The target is interleukin-1 beta, an inflammatory cytokine, from the brushtail possum (Trichosurus vulpecula). The binder is a nanobody, and its site on the target consists mostly of beta strands, with a few neighbouring loop residues.

Target sequence: IYESDSSFRLVSSQDCTIQDINQKCLALSKASELRALHLNGRNISQQVIFSMKYLLGDIGSQKTHVVLCIKKNNLYLSCVRRGEKPILQLEQIANFPSINVEKRFIFNKVEINNTTEFESAEYPNWYISTSQMDEQPVFLGNIRGGKDITDFILADF

Starting nanobody: EVQLVESGGGVVQPGGSLRLSCAASGFTLSKNFMYWYRQAAGIERELIASILTNGDTSYVDSVKGRFTISRDNSENTMYLQMNSLRAEDTGLYYCAKPDTLGIGIGAGGSDDFYVWGQGTLVTVSS

Structure prediction before any mutation:
């Protein structure tokens, strides 16, 4: 009997916060859009806590594969095509599967010099990005080293 | 075909109440983020309330405590109960959903990715 292997399986998770290298925190707007903004000690509790879910699936890969979940809301970062380009979206999923994780939820986590980039596994060369301007949506962008920010700092719990 | 049809608008005095309905077809309402927006003359549409797939709700400050978003999944219909209406609540009210199952967070102006109804007019005047 031929049995197909699952491509990606959840093996562990870590709660964390994520800030861009300009120290903008990530928070949800009233429309449940993820935005990057400066928060201080009085309102730092508005920043979302992620459950970063680590996956096993690619034998021989040097990349770390993760799923990003906004823990309180069960909102999952997802890369999908809309028209000619991929976009970043949030999906609310109560019972996220631990096997056969769909590629739209998978990011390649790359660490360089204490900063982290998140590349879409579905759409190579597209990265989680923030604007230089405050209170703008987090988005999926395909330009590294430009004016948009693709480098993040994680704080584990 | 995916469609959203608003109803229940009308003319009401300040302090009055209205209940708007958003009938959905071509998709399952409870599996989508759903929104109420309004548009006053000469102004861009503004978000007023949201309901997520798990039932969590959110409101802008100007309507919080006065408006209540809800849904009836068996009728595939969303509602907006509007109480203590004010003149500034006058406008065209739209329901909306993302054109995918999630909400796009990387587009400038997330309403570019929504499916919209035709709107229902609410007029608050004496």
């Amino acid at each position: 009997i031929y049995e197909s292997d699952s491509s990606f399986r959840l093996v562990s998770s870590q709660d964390c916060t994520i800030q861009d290298i300009n120290q903008k925190c990530l928070a949800l707007s009233k429309a449940s859009e993820l935005r990057a903004l400066h928060l201080n000690g009085r309102n730092i509790s508005q920043q979302v806590i992620f459950s970063m879910k680590y996956l096993l699936g690619d034998i021989g890969s040097q990349k770390t594969h993760v799923v990003l979940c906004i823990k309180k809301n069960n909102l999952y970062l997802s890369c999908v095509r809309r028209g000619e380009k991929p976009i970043l979206q949030l999906e609310q999923i109560a019972n996220f599967p631990s096997i056969n994780v769909e590629k739209r939820f998978i990011f390649n986590k790359v660490e360089i010099n204490n900063t982290t980039e998140f590349e879409s596994a579905e759409y190579p060369n597209w990265y989680i990005s923030t604007s230089q301007m405050d209170e703008q949506p987090v988005f999926l962008g395909n330009i590294r080293g430009g004016k948009d920010i693709t480098d993040f700092i994680l704080a584990d719990f | 075909e995916v469609q959203l049809v608003e109803s229940g608008g009308g003319v009401v005095q300040p302090g009055g109440s209205l209940r708007l309905s958003c009938a959905a077809s071509g998709f399952t309402l409870s599996k989508n983020f759903m929104y109420w927006y309004r548009q006053a003359a000469g102004i861009e549409r503004e978000l007023i309330a949201s309901i997520l797939t798990n039932g969590d709700t959110s409101y802008v400050d100007s309507v919080k405590g006065r408006f209540t978003i809800s849904r009836d999944n068996s009728e595939n219909t969303m509602y907006l109960q509007m109480n203590s209406l004010r003149a500034e609540d006058t406008g065209l009210y739209y329901c909306a959903k993302p054109d995918t199952l999630g909400i796009g967070i990387g587009a400038g102006g997330s309403d570019d990715f929504y499916v919209w109804g035709q709107g229902t007019l609410v007029t608050v005047s004496s």

All structures and outcomes here come from computation rather than laboratory measurement. Residues are numbered sequentially along each chain, not by an antibody scheme, and belong to the binder unless marked as the target's.

At the start, CDR1, CDR2 and the framework cover target K30, A31 and Q92, while CDR3 pairs its backbone with target L88 and L90 and meets target R82.

Problem: In CDR3, D112 hydrogen-bonds through its backbone to target R82. What does D112W do?

Solution: The design ranks lower, and the starting nanobody remains the parent sequence. Tryptophan lies against target R82, I87 and Q89, but the backbone bond disappears and the binder shifts. Making room for the ring probably costs more than the added packing returns.

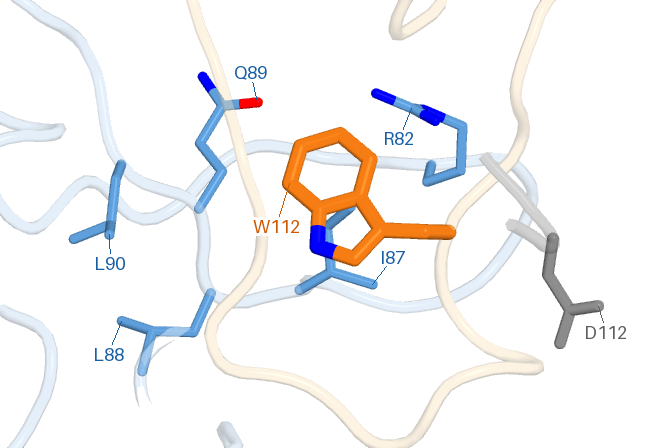
D112W near target R82, I87 and Q89, with the old binder overlaid on the new pose, the old side chain gray, the new one orange and target residues blue. Only one of the repeated predictions is pictured each time, with dashes for its possible hydrogen bonds; the description keeps to bonds found in a majority of the models.

Problem: D56 in CDR2 grazes target N73. I105 in CDR3 nestles against target E33, L88, L90 and V138, pairing backbones with L88. How does D56S + I105L fare?

Solution: Predicted affinity is higher, and this becomes the parent sequence. L105 keeps the backbone bond and the packing with target E33 and L88. S56 still only grazes target N73, but L52 and N54 now engage that residue. This comparison alone cannot assign the gain to either mutation.

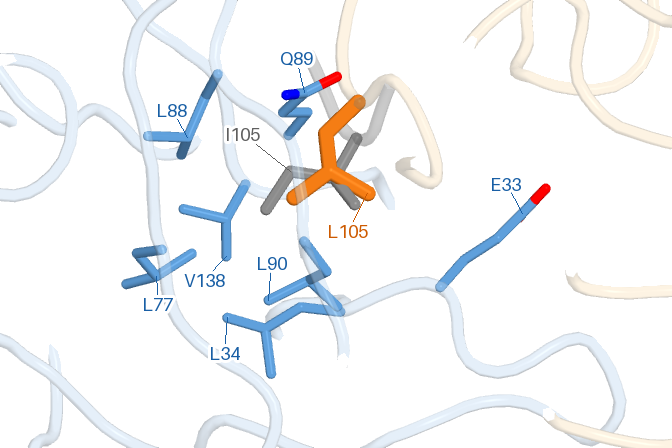
I105L among target E33, L88, L90 and V138.

Problem: S56 lightly brushes target N73. What happens when S56D restores the aspartate?

Solution: The rank is about level, so S56 stays. D56 has no stable partner, and L52 and N54 lose their contacts with target N73. Those contacts therefore seem to matter little, which points to I105L as the main source of the previous gain.

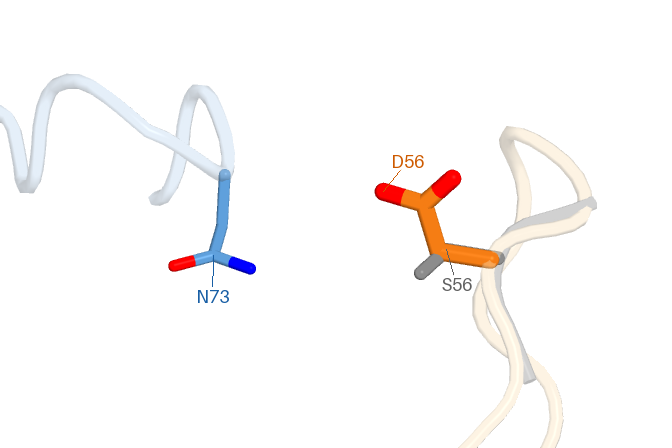
S56D beside target N73.

Problem: D111 in CDR3 makes no lasting contact with the target. Does reversing its charge with D111K matter?

Solution: The design ranks slightly higher, and K111 joins the parent sequence. Lysine finds no steady partner either, so contacts do not explain the gain. Longer-range electrostatics may contribute.

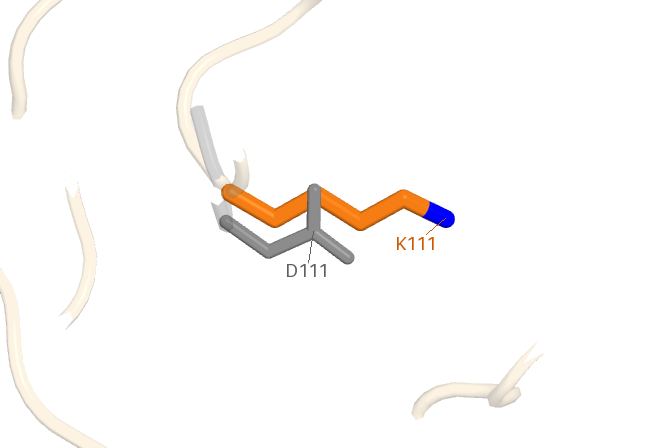
D111K, with no target residue near enough to draw.

Problem: D99 in CDR3 forms a salt bridge with target R82. What follows from D99Y?

Solution: Predicted affinity is far lower, and D99 is retained. Tyrosine rests against target R82 but cannot balance its charge. Contacts also change elsewhere, with Y35 no longer packing against target A31, but the broken salt bridge is the likeliest cause.

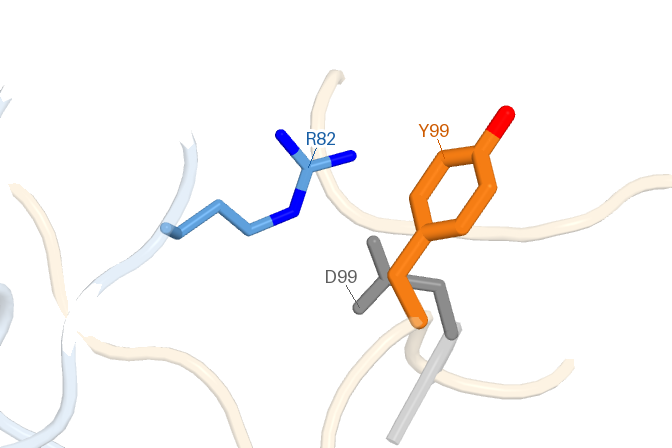
D99Y next to target R82.

Problem: S110 in CDR3 sits against target E33, hydrogen-bonding to it through both backbone and side chain. How does S110D compare?

Solution: Predicted affinity is essentially unchanged, and the parent sequence stands. Aspartate loses those bonds and puts a negative charge near the acidic target E33, yet forms a salt bridge with target R82. The effects plausibly cancel.

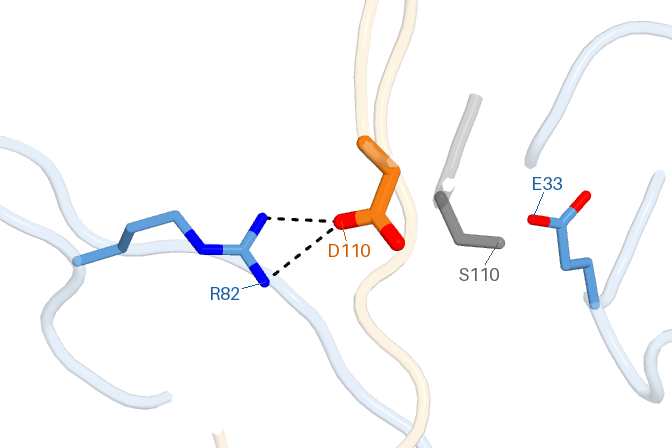
S110D with target E33 and R82.

Problem: Y114 in CDR3 just reaches target A31. What is the effect of Y114M?

Solution: This design ranks alongside the parent sequence and is not adopted. Methionine has no persistent contact, while T100 picks up target R82 and L101 picks up target Q89 and E91. The ring appears dispensable, or these adjustments make up for it.

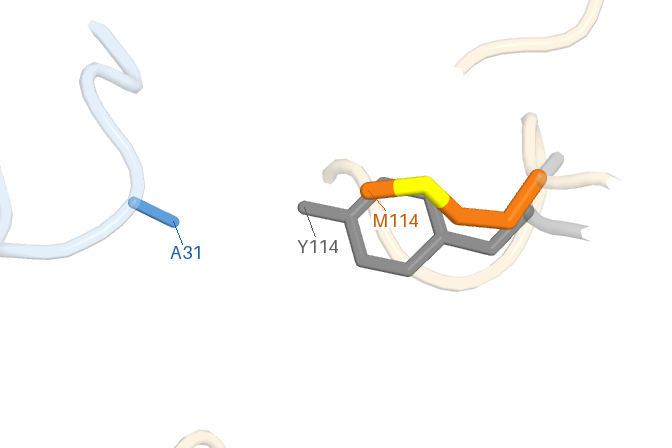
Y114M near target A31.

Problem: Y35 in CDR1 leans on target A31 and hydrogen-bonds to its backbone. Where does Y35M rank?

Solution: It ranks far lower, so Y35 stays. The binder can no longer be placed reliably, leaving no new contacts to interpret. Methionine lacks both the ring and the hydroxyl, which suggests that tyrosine's combination of packing and hydrogen bonding anchors this side of the interface.

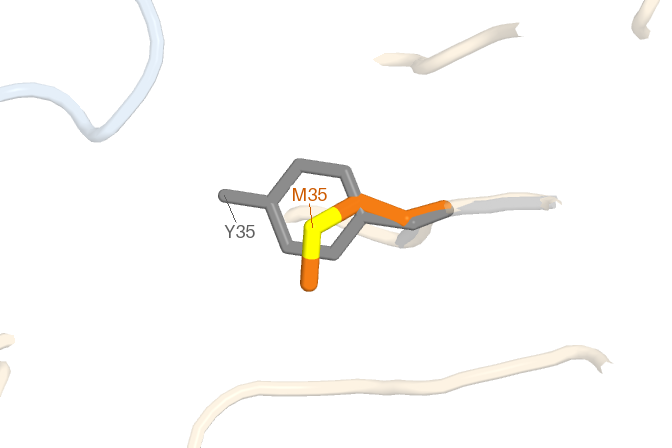
Y35M, with the old binder overlaid on the new pose and no target residue close enough to show.

Problem: N54 in CDR2 hydrogen-bonds to target N73 and Q92, also holding the latter by packing and a backbone bond. What does N54D change?

Solution: The rank hardly moves, and N54 is kept. Aspartate preserves the interactions with target Q92 but drops the bond to target N73, and T100 loses its bond to target Q89. Its similar shape probably suffices, and target N73 again looks secondary.

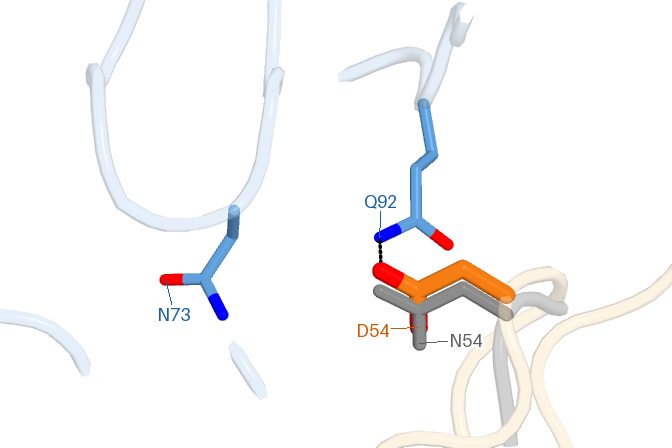
N54D with target N73 and Q92.

Problem: S110 hydrogen-bonds to the acidic target E33. How does a positive charge, S110R, perform?

Solution: Predicted affinity is slightly lower, and the mutation is set aside. Arginine settles on no target residue, so serine's bonds vanish without a salt bridge to replace them. The long side chain may be poorly placed to use the nearby opposite charge.

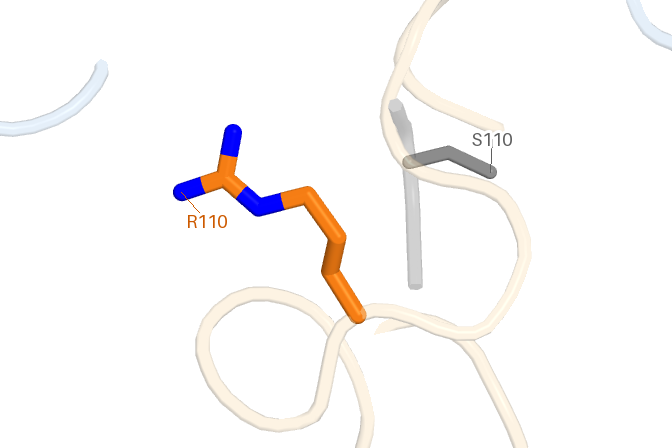
S110R, with the old binder superimposed on the new pose and no target residue within drawing range.

Problem: T53 in CDR2 hydrogen-bonds to target Q92 through backbone and side chain, while G109 in CDR3 skims target E33 and P137. What comes of T53H + G109H?

Solution: The design ranks far lower and is discarded. Its modelled placement is too uncertain to reveal contacts. Histidine might disrupt the bonds to target Q92, or losing glycine might strain CDR3, but the two effects cannot be separated here.

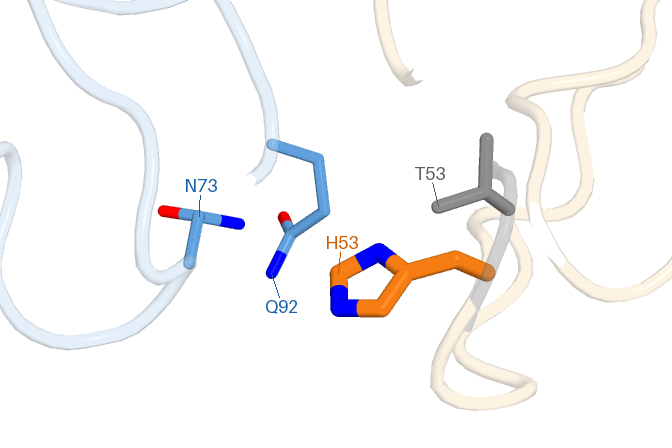
T53H near target N73 and Q92.

Problem: L105 lies against target E33 and L88 and pairs backbones with the latter. What does L105F bring?

Solution: Predicted affinity stays much the same, and leucine remains. Phenylalanine keeps those interactions and also reaches target L34, Q89, L90, P137 and V138, while S58 loses its packing with target K30. This largely hydrophobic patch seems to accept extra bulk without rewarding it.

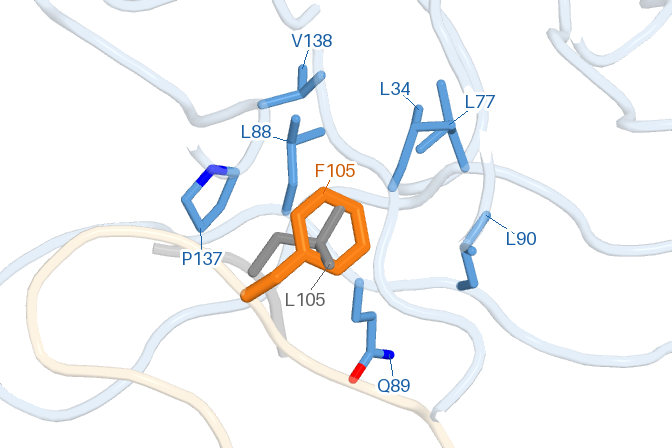
L105F among target L34, L88, L90, P137 and V138.

Problem: G109 has only glancing contact with target E33 and P137, and S110 hydrogen-bonds to target E33. How does G109W + S110Q rank?

Solution: It roughly ties with the parent sequence, which is retained. W109 meets target I87, Q110 touches target E33 without hydrogen bonds, and T100 gains a bond to target R82. Gains may offset losses. Since position 109 can hold a large ring here, T53H becomes the likelier, though unproven, cause of the drop with T53H + G109H.

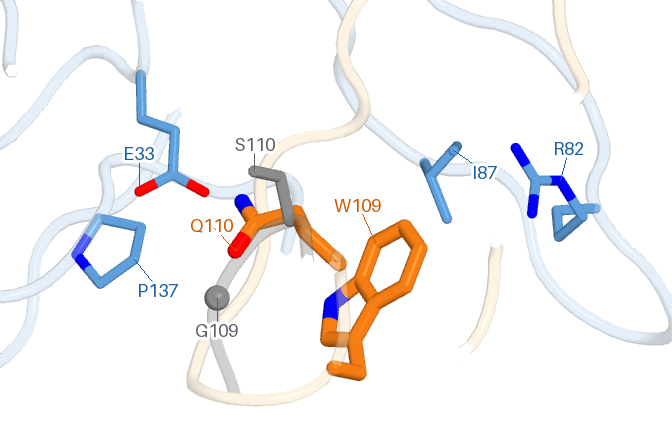
G109W + S110Q with target E33, R82, I87 and P137.

Problem: G104 in CDR3 brushes target I87, L88 and Q89. What is the result of G104P?

Solution: The design ranks higher and becomes the parent sequence. Proline touches the same residues and target E33 only lightly, but L105 now packs against target L90. Because proline restricts backbone motion, it may hold its neighbours I103 and L105 in the shape that pairs with the target strand.

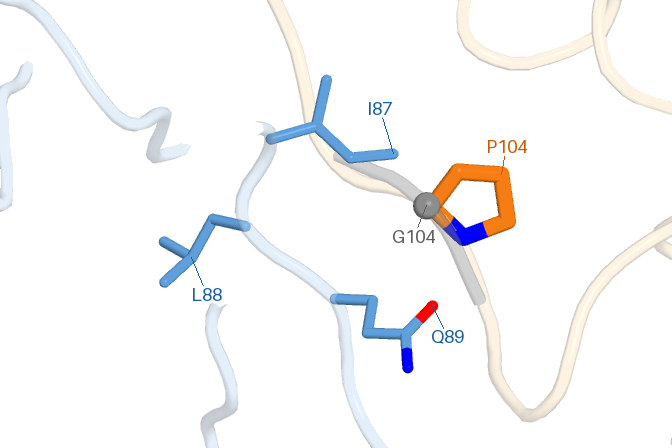
G104P alongside target I87, L88 and Q89.

Problem: D99 forms its salt bridge with target R82, while L101, also in CDR3, has no stable partner. What does D99W + L101A do?

Solution: Predicted affinity is lower, so neither mutation is kept. Neither new residue holds a target contact, and framework V60 loses its packing with target K30. The missing salt bridge is the probable cause, as with D99Y, although L101A may contribute.

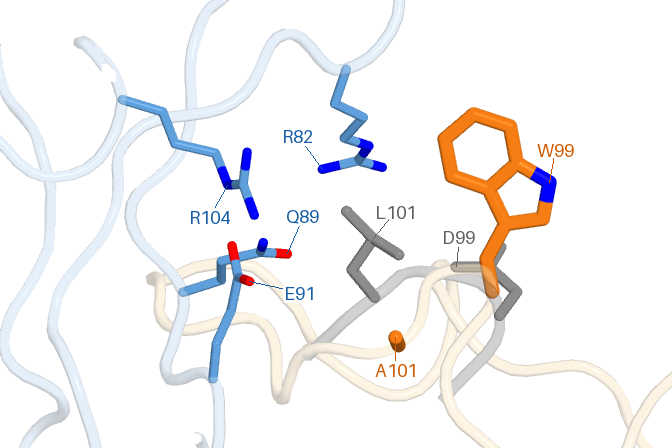
D99W + L101A with target R82, Q89, E91 and R104.

The best design overall carries D56S + G104P + I105L + D111K. It ranks far higher than the starting nanobody, and its interface is predicted with confidence.

Final sequence: EVQLVESGGGVVQPGGSLRLSCAASGFTLSKNFMYWYRQAAGIERELIASILTNGSTSYVDSVKGRFTISRDNSENTMYLQMNSLRAEDTGLYYCAKPDTLGIPLGAGGSKDFYVWGQGTLVTVSS

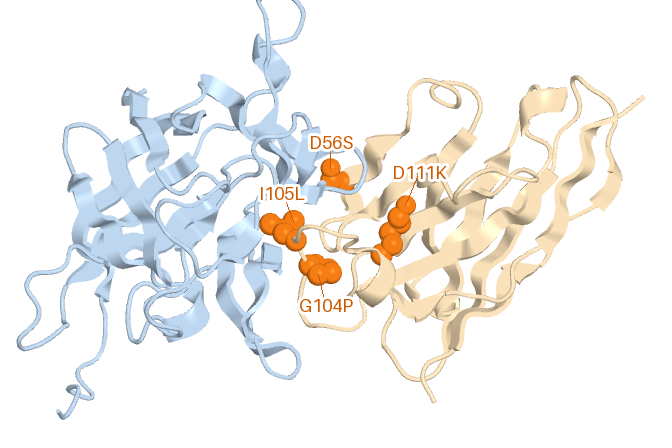
The final complex, with the target pale blue, the binder pale orange and side chains that differ from the start as orange spheres.

Against this target, the predictions favor a CDR3 that pairs the backbones of positions 103 and 105 with target L90 and L88. Proline suits position 104, probably by stiffening that stretch, and leucine suits 105, where phenylalanine does about as well. They also favor aspartate at 99 facing target R82 and tyrosine at 35 on target A31. Small hydrogen-bonding residues hold target Q92: asparagine or aspartate at 54 and, on less direct evidence, threonine at 53.

Positions 56, 109, 110 and 114 are more forgiving, although arginine at 110 is slightly disfavored. At 111, lysine has a small predicted edge over aspartate. The changes to avoid are aromatic residues at 99, methionine at 35, tryptophan at 112 and the histidine pair at 53 and 109. In these models, adding bulk to touch more of the target does not by itself raise predicted affinity.